Target, a surface antigen domain-containing protein from Cupriavidus: MRQIRSRHARVALLVLVMATAPAHAYFDYFLNGTVIGTLRKDEVPQYIHLYKDALANVPDGGTVPVQFPAVDRRPAITGTLTLERSRMEQGHKCRRVRSDLAQAGRKERWAGWFCQTPDGDWKRQTAKR

Starting nanobody: QVQLAETGGGLVQPGGARTLSCAASESILSFSAMGWYRQAPGKPRELVAEITSKGKLTYGDSLKGRFTISRDNAANTVNLQMNNLAPEDTALYYCNANRLIGGWIREYWGQGTQVTVSS

Co-folded model of the target and the binder:
Amino acid sequence: MRQIRSRHARVALLVLVMATAPAHAYFDYFLNGTVIGTLRKDEVPQYIHLYKDALANVPDGGTVPVQFPAVDRRPAITGTLTLERSRMEQGHKCRRVRSDLAQAGRKERWAGWFCQTPDGDWKRQTAKR
Amino acid sequence: QVQLAETGGGLVQPGGARTLSCAASESILSFSAMGWYRQAPGKPRELVAEITSKGKLTYGDSLKGRFTISRDNAANTVNLQMNNLAPEDTALYYCNANRLIGGWIREYWGQGTQVTVSS
């Protein structure tokens, strides 16, 4: 008989769980609140390459598929990136991209402007316009 | 905020070797991937090498076989070993890191370090 009294262990476990509900668990809320937040670490650079290639090469009105297969308990992510329109802004090319993603019945849409920097990168505009 | 600092650039003779190092102001384990990009005069910036947090390696198409990326967790650096350098390898080399935080993809860039291969 190797087990410790279960009531003593339950009380200790309950106190630990309730007293140590860490701030890290609340940051996981941000990740669970979006489809993009469920990307695996090795999928993050793949998604970055996908949308930057689309910004550079896909014409206005064009779409690019987004597909990440189900892995472990993470359902598949599917959807599209749409290059909606382009404009020149003070000598910089800027493009509006719309992301339409789906995962296990959940749908997520995001849109934003990206402007090309002199070195050929694309930076997201954080302005509200 | 995250800072990336490149070292190891400079002048190199053709056929020579050089190691670039990128130190991060945060643990490199916090990133989804880190890597190296380069930009030669008059050319677009291109991927040189990338290493993911799981250790998956990706190299630029024209660079496979001569360049090796590695991660040093104890030094908190990502390193690029460059061998058999040629004048076409002359460029400004940038460290890059990315991660997903708060539902947003974040990218970070260093200031770059110049590698010049004499002709």
């Amino acid at each position: 008989m190797r087990q410790i009294r279960s009531r003593h262990a339950r009380v200790a476990l309950l106190v630990l769980v309730m007293a140590t509900a860490p701030a890290h668990a609340y940051f996981d809320y941000f990740l669970n609140g979006t489809v993009i937040g469920t990307l695996r670490k090795d999928e993050v650079p793949q998604y970055i390459h996908l949308y930057k290639d689309a910004l550079a090469n896909v014409p206005d009105g064009g779409t690019v598929p987004v597909q990440f297969p189900a892995v472990d308990r993470r359902p598949a992510i599917t959807g599209t990136l749409t290059l909606e329109r382009s404009r020149m802004e003070q000598g910089h090319k800027c493009r509006r991209v719309r992301s339409d993603l789906a995962q296990a019945g959940r749908k997520e849409r995001w849109a934003g402007w990206f402007c090309q920097t002199p070195d050929g990168d694309w930076k997201r505009q954080t302005a509200k316009r | 905020q995250v800072q990336l600092a490149e070292t190891g650039g400079g002048l190199v003779q053709p056929g020579g070797a050089r190691t670039l190092s990128c130190a991060a102001s945060e643990s490199i384990l916090s990133f989804s991937a880190m890597g190296w990009y380069r930009q030669a005069p008059g050319k677009p910036r291109e991927l040189v090498a990338e290493i993911t947090s799981k250790g998956k390696l990706t190299y630029g198409d024209s660079l496979k076989g001569r360049f090796t990326i590695s991660r040093d967790n104890a030094a908190n650096t990502v390193n690029l070993q460059m061998n058999n350098l040629a004048p076409e390898d002359t460029a400004l080399y940038y460290c890059n890191a990315n991660r997903l935080i708060g539902g947003w993809i974040r990218e970070y860039w260093g200031q770059g370090t110049q590698v010049t291969v004499s002709s």

The site is mostly helical. Target residues Ile36, Val44, Pro45, Tyr47 and Ile48 form a nonpolar patch, with polar Arg40, Lys41, Asp42, His49 and Lys52 alongside. The binder covers the patch with CDR1 and CDR3, reaches target His49 with CDR2, and meets target Asp119 and Asp121 with its framework. Numbering is sequential along each chain and follows no antibody scheme. All structures and binding effects here are computed, not measured.

What does E50V/R99Y do to the starting design? Predicted affinity is lower, so the start remains the working design. In CDR2, Glu50 hydrogen-bonds to target His49, while Arg99 in CDR3 only grazes target Val44. The variant cannot be placed reliably on the target. Valine cannot make that hydrogen bond, a plausible cost, but either change could be responsible.

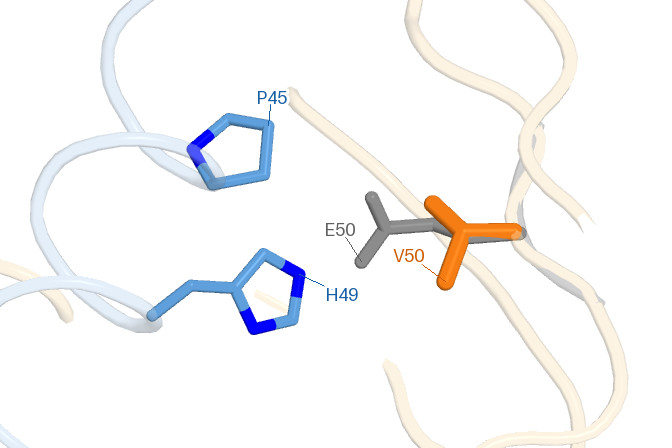
E50V overlaid on the earlier pose, with the old side chain gray, the new one orange, and target Pro45 and His49 blue. The close-ups each come from a single predicted structure, whose polar contacts are dashed; a bond that most other predictions lack is treated as absent in the text.

How does W104I, in CDR3, fare? The modelled interface improves, and this variant becomes the working design. The tryptophan rests against target Trp110 and Arg124, whereas isoleucine merely brushes target Asp28. Lost packing does not explain a gain, though a smaller side chain may let the loop settle more easily.

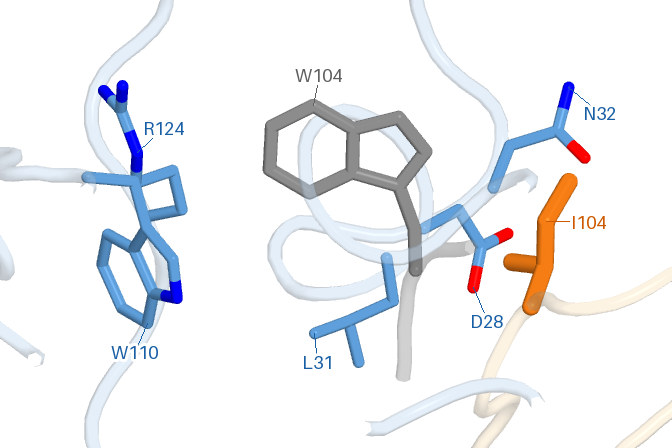
W104I with target Asp28, Trp110 and Arg124.

What follows from K54Q/K56T in CDR2? The predicted effect is positive, and both changes are kept. Binder Lys54 lies against target Asp42 but also near the like charge of target Arg40. Glutamine keeps the contact without the charge. Binder Lys56 has no steady partner, and its replacement lightly touches target Asp42. Relief of repulsion is a reasonable inference, although neither change is tested alone.

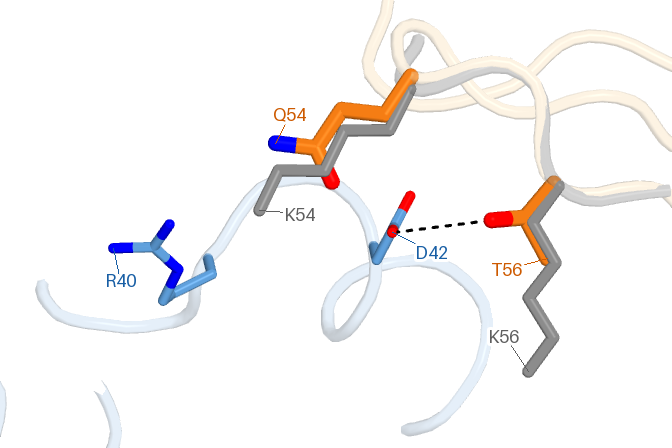
K54Q/K56T with target Arg40 and Asp42, the old binder overlaid on the new pose.

What about L29V/S32L in CDR1? The variant is expected to be a much weaker binder and is dropped. Binder Leu29 grazes target Lys41, and binder Ser32 sits against target Lys41 and Val44. No dependable pose emerges afterwards. Leucine may be too bulky for the serine's place, but the other change could contribute.

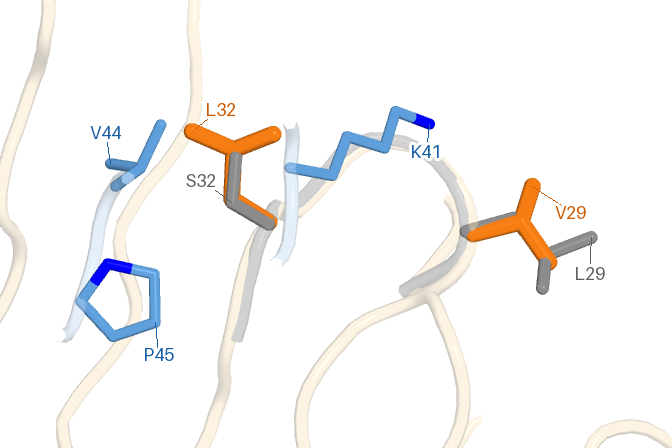
L29V/S32L on the earlier pose, with target Lys41, Val44 and Pro45.

And S32G alone? It is predicted to be very damaging, so serine stays. Glycine has no side chain to lay against target Lys41 and Val44, and the binding mode becomes uncertain. Lost packing and a more flexible CDR1 are both plausible causes.

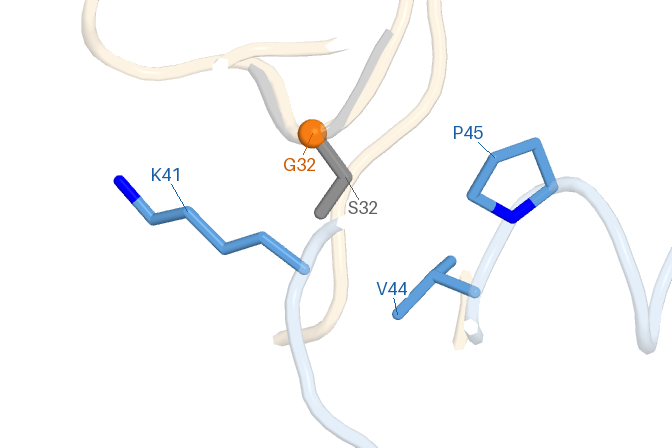
S32G on the earlier pose, with target Lys41, Val44 and Pro45.

What is the effect of R99F in CDR3? The modelled interface deteriorates sharply, and arginine is retained. Both side chains only skim target Val44, although the binder shifts position. These contacts do not account for so large a loss.

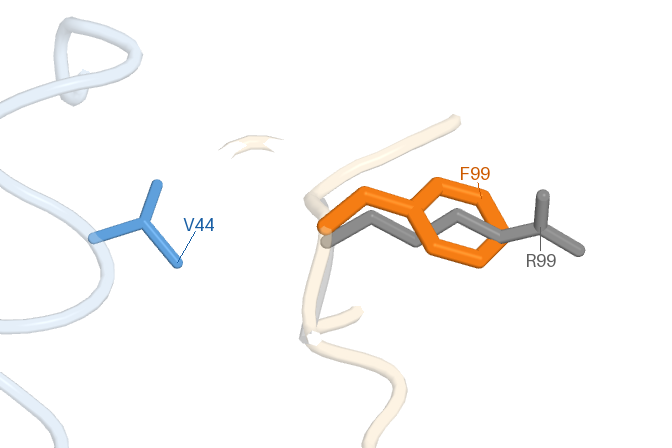
R99F with target Val44.

How does A33P/T56I compare with the working design? Predicted affinity is far lower, and neither change is kept. Ala33 in CDR1 nestles against target Pro45, and Thr56 in CDR2 brushes target Asp42. The variant has no trustworthy pose. Proline may distort the backbone, while isoleucine offers no polar partner to the aspartate; the two effects cannot be separated.

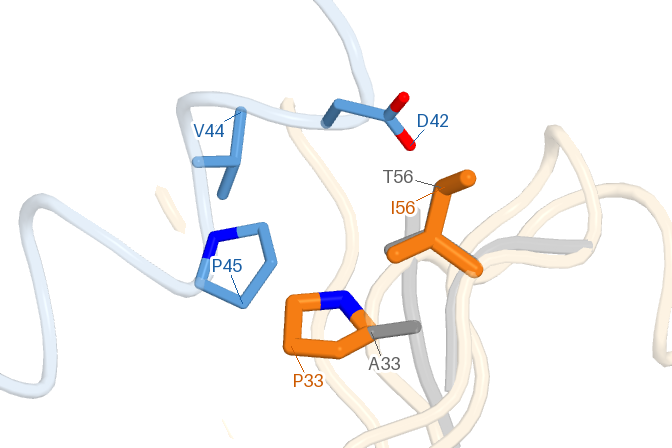
A33P/T56I on the earlier pose, with target Asp42, Val44 and Pro45.

What happens with Q54Y/T56R in CDR2? The predicted effect is negative, so the working design stands. Tyrosine keeps the glutamine's packing against target Asp42, but arginine loses the threonine's light contact there and finds no steady replacement. The binder moves, and its framework Gln39 gains a hydrogen bond to the backbone of target Asp119. That bond apparently does not offset the cost of the larger side chains or the added charge.

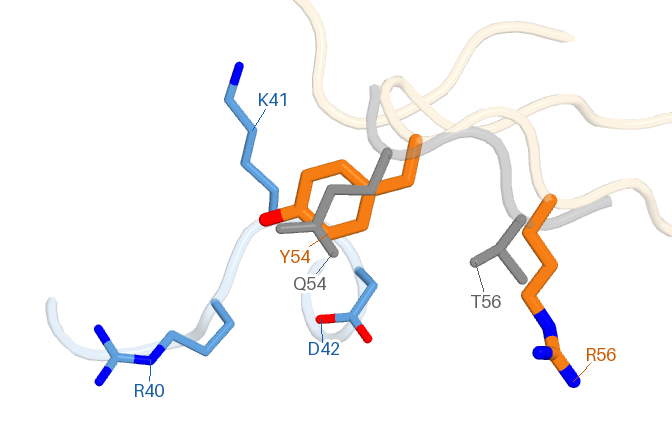
Q54Y/T56R with target Arg40, Lys41 and Asp42.

Where does S32Y/Q54H lead? This variant is expected to be a far weaker binder and is set aside. Binder Ser32 contacts target Lys41 and Val44, and binder Gln54 contacts target Asp42, but their replacements cannot be located with confidence. Crowding by tyrosine would fit the earlier results at position 32, which suggest a place suited to serine's size. The histidine may also matter.

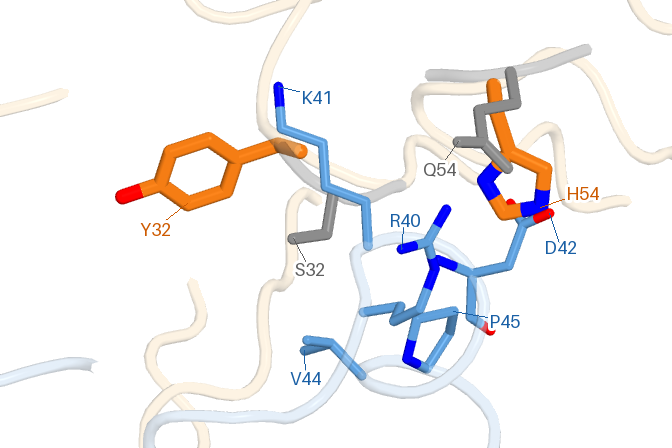
S32Y/Q54H on the earlier pose, with target Lys41, Asp42 and Val44.

What does R99Y/G103D do in CDR3? The pair is predicted to be highly damaging and is discarded. Binder Arg99 skims target Val44, and binder Gly103 skims target Ile36 and Gly37. The variant's placement is unresolved. Aspartate could bring charge against a nonpolar surface or restrict the loop, but every variant replacing binder Arg99 has also lost ground.

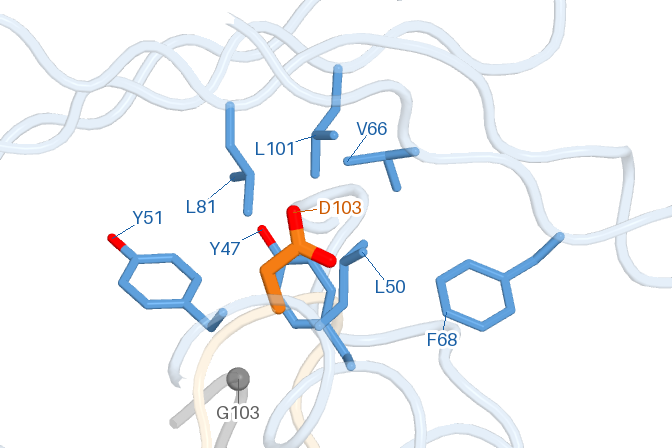
G103D on the earlier pose, with target Tyr47, Leu50 and Tyr51.

How does T52Y/N98I turn out? The modelled interface deteriorates greatly, and both original residues stay. Thr52 in CDR2 hydrogen-bonds to target Asp42, and Asn98 in CDR3 leans on target Ile48. No clear binding mode remains. The much longer tyrosine probably cannot reproduce the threonine's bond, and branched isoleucine may fit poorly even beside a nonpolar partner.

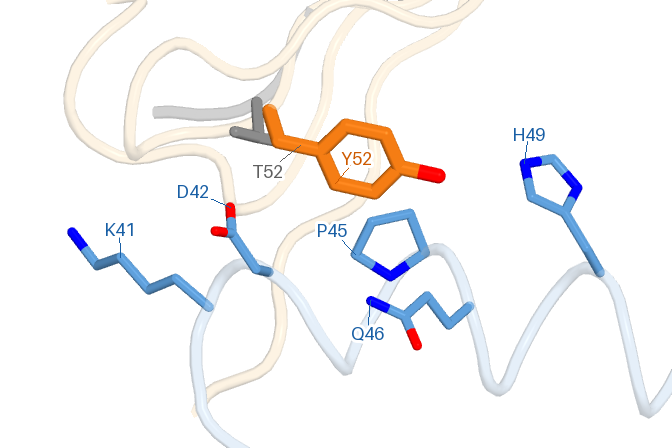
T52Y on the earlier pose, with target Lys41, Asp42 and Pro45.

What comes of A33S in CDR1? Predicted affinity is much lower, so alanine remains. Its methyl group meets the ring of target Pro45, whereas the serine variant yields no reliable pose. A hydroxyl here would likely have to shed water without gaining a hydrogen-bond partner. Together with the proline variant, this suggests little tolerance for anything larger than alanine.

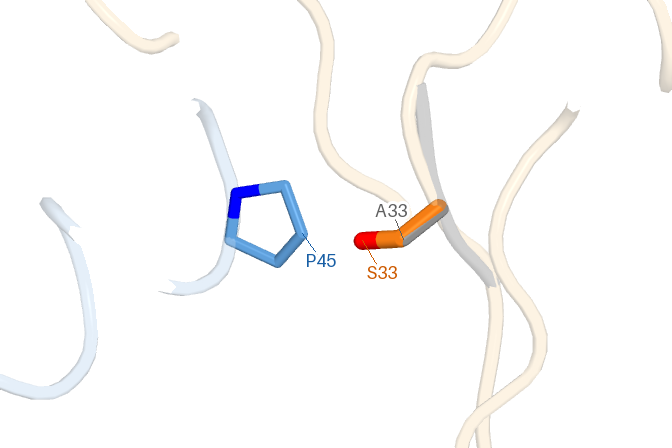
A33S on the earlier pose, with target Pro45.

What does the charge reversal E50R do in CDR2? The predicted effect is strongly negative, and glutamate is kept. It hydrogen-bonds to target His49; with arginine, the model cannot settle on a placement. Neither the arginine nor the valine side chain can accept a hydrogen bond, so both variants are consistent with the histidine favoring an acceptor.

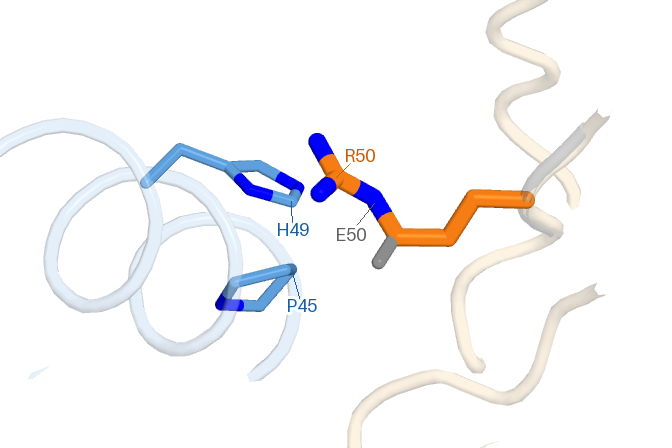
E50R on the earlier pose, with target Pro45 and His49.

What about S53G/N98H? It is predicted to be severely damaging and is not carried forward. Ser53 in CDR2 has only a glancing contact with target Lys41, while Asn98 in CDR3 rests on target Ile48. The variant's contacts are too uncertain to read. The histidine ring may not fit the asparagine's space, though this pair alone cannot assign the loss.

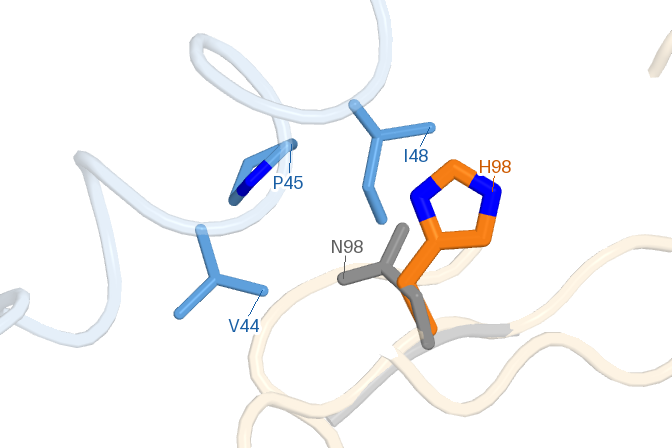
N98H on the earlier pose, with target Val44, Pro45 and Ile48.

How does L29Y/L100I fare? The variant is expected to be a much weaker binder, leaving the working design unchanged. Leu29 in CDR1 grazes target Lys41, and Leu100 in CDR3 spreads across target Ile36, Gly37, Leu39 and Val44. No convincing pose follows. Tyrosine could disturb CDR1, and isoleucine's branching could alter the fit of CDR3.

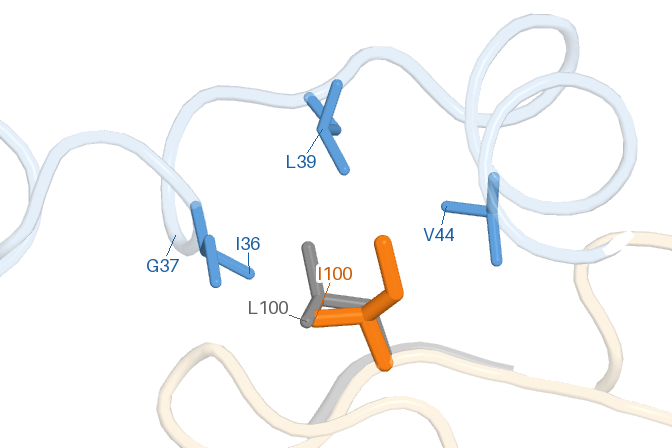
L100I on the earlier pose, with target Ile36, Gly37, Leu39 and Val44.

And L100I/R106Y, both in CDR3? Predicted affinity is lower, and the pair is dropped. The binder shifts, with its Ile100 holding target Ile36 and Val44 but losing the leucine's contacts with target Gly37 and Leu39. Neither arginine nor tyrosine at binder position 106 has a steady target partner. Isoleucine's shape may be the problem, but an indirect effect of the tyrosine remains possible.

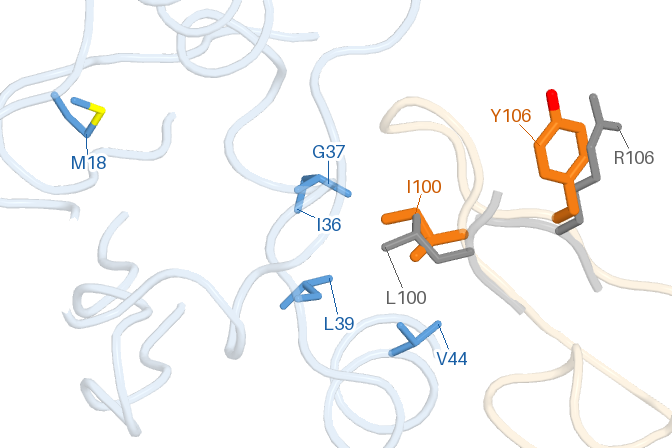
L100I/R106Y with target Ile36, Gly37, Leu39 and Val44.

What is the effect of S53G/L100V? The modelled interface improves, and the variant becomes the working design. Binder Gly53 brushes target Lys41 just as serine does. Binder Val100 keeps target Ile36 and Val44 and gives up target Gly37 and Leu39, exactly as isoleucine does, so those contacts cannot explain the opposite outcomes.

The pose also shifts. Binder Glu50 now lies against target Pro45, and binder Gln54 meets target Arg40 and hydrogen-bonds to the backbone of target Lys41, while binder Ile105 leaves target Val44. The two smaller residues may let CDR2 seat more closely, though neither can be credited alone. The result also points toward N98H as the likelier liability in S53G/N98H.

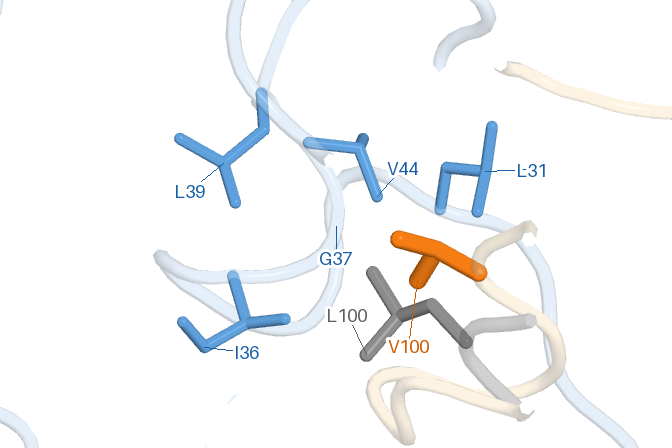
L100V with target Ile36, Gly37, Leu39 and Val44.

The best design overall carries S53G/K54Q/K56T/L100V/W104I. Its interface is modelled with confidence, and its predicted affinity is far higher than that of the start.

Final nanobody: QVQLAETGGGLVQPGGARTLSCAASESILSFSAMGWYRQAPGKPRELVAEITGQGTLTYGDSLKGRFTISRDNAANTVNLQMNNLAPEDTALYYCNANRVIGGIIREYWGQGTQVTVSS

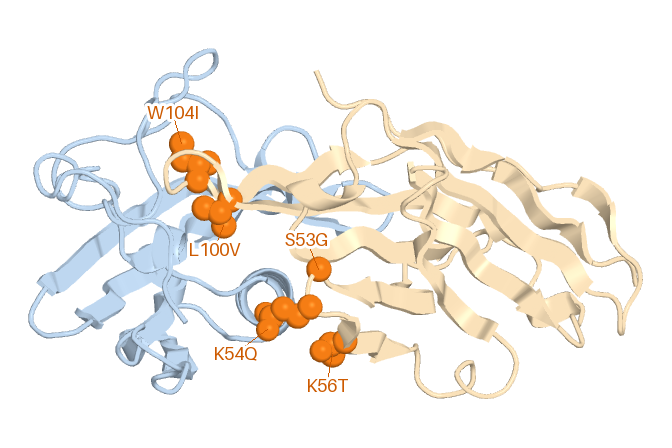
The final complex, with the target pale blue, the binder pale orange and the side chains that differ from the start as orange spheres.

For this target, the predictions favor aliphatic CDR3 side chains over the nonpolar patch: binder Val100 on target Ile36 and Val44, and binder Ile105 on target Ile36, Tyr47 and Ile48. Binder Asn98 and Glu107 also rest on target Ile48, and the glutamate forms a salt bridge with target Lys52. At binder position 104, isoleucine is preferred to tryptophan. In CDR1, small side chains fare best, with Ser32 against target Lys41 and Val44, and Ala33 against target Pro45.

Around the patch, the predictions favor polar partners. Binder Glu50 hydrogen-bonds to target His49, the binder's neutral Thr52, Gln54 and Thr56 all hydrogen-bond to target Asp42, and framework Arg45 pairs with target Asp119. Single changes argue against binder Gly32, Ser33, Arg50 and Phe99. Paired changes suggest, less firmly, avoiding bulky side chains at binder positions 32 and 52, replacements for binder Asn98, and positive charge at binder positions 54 and 56.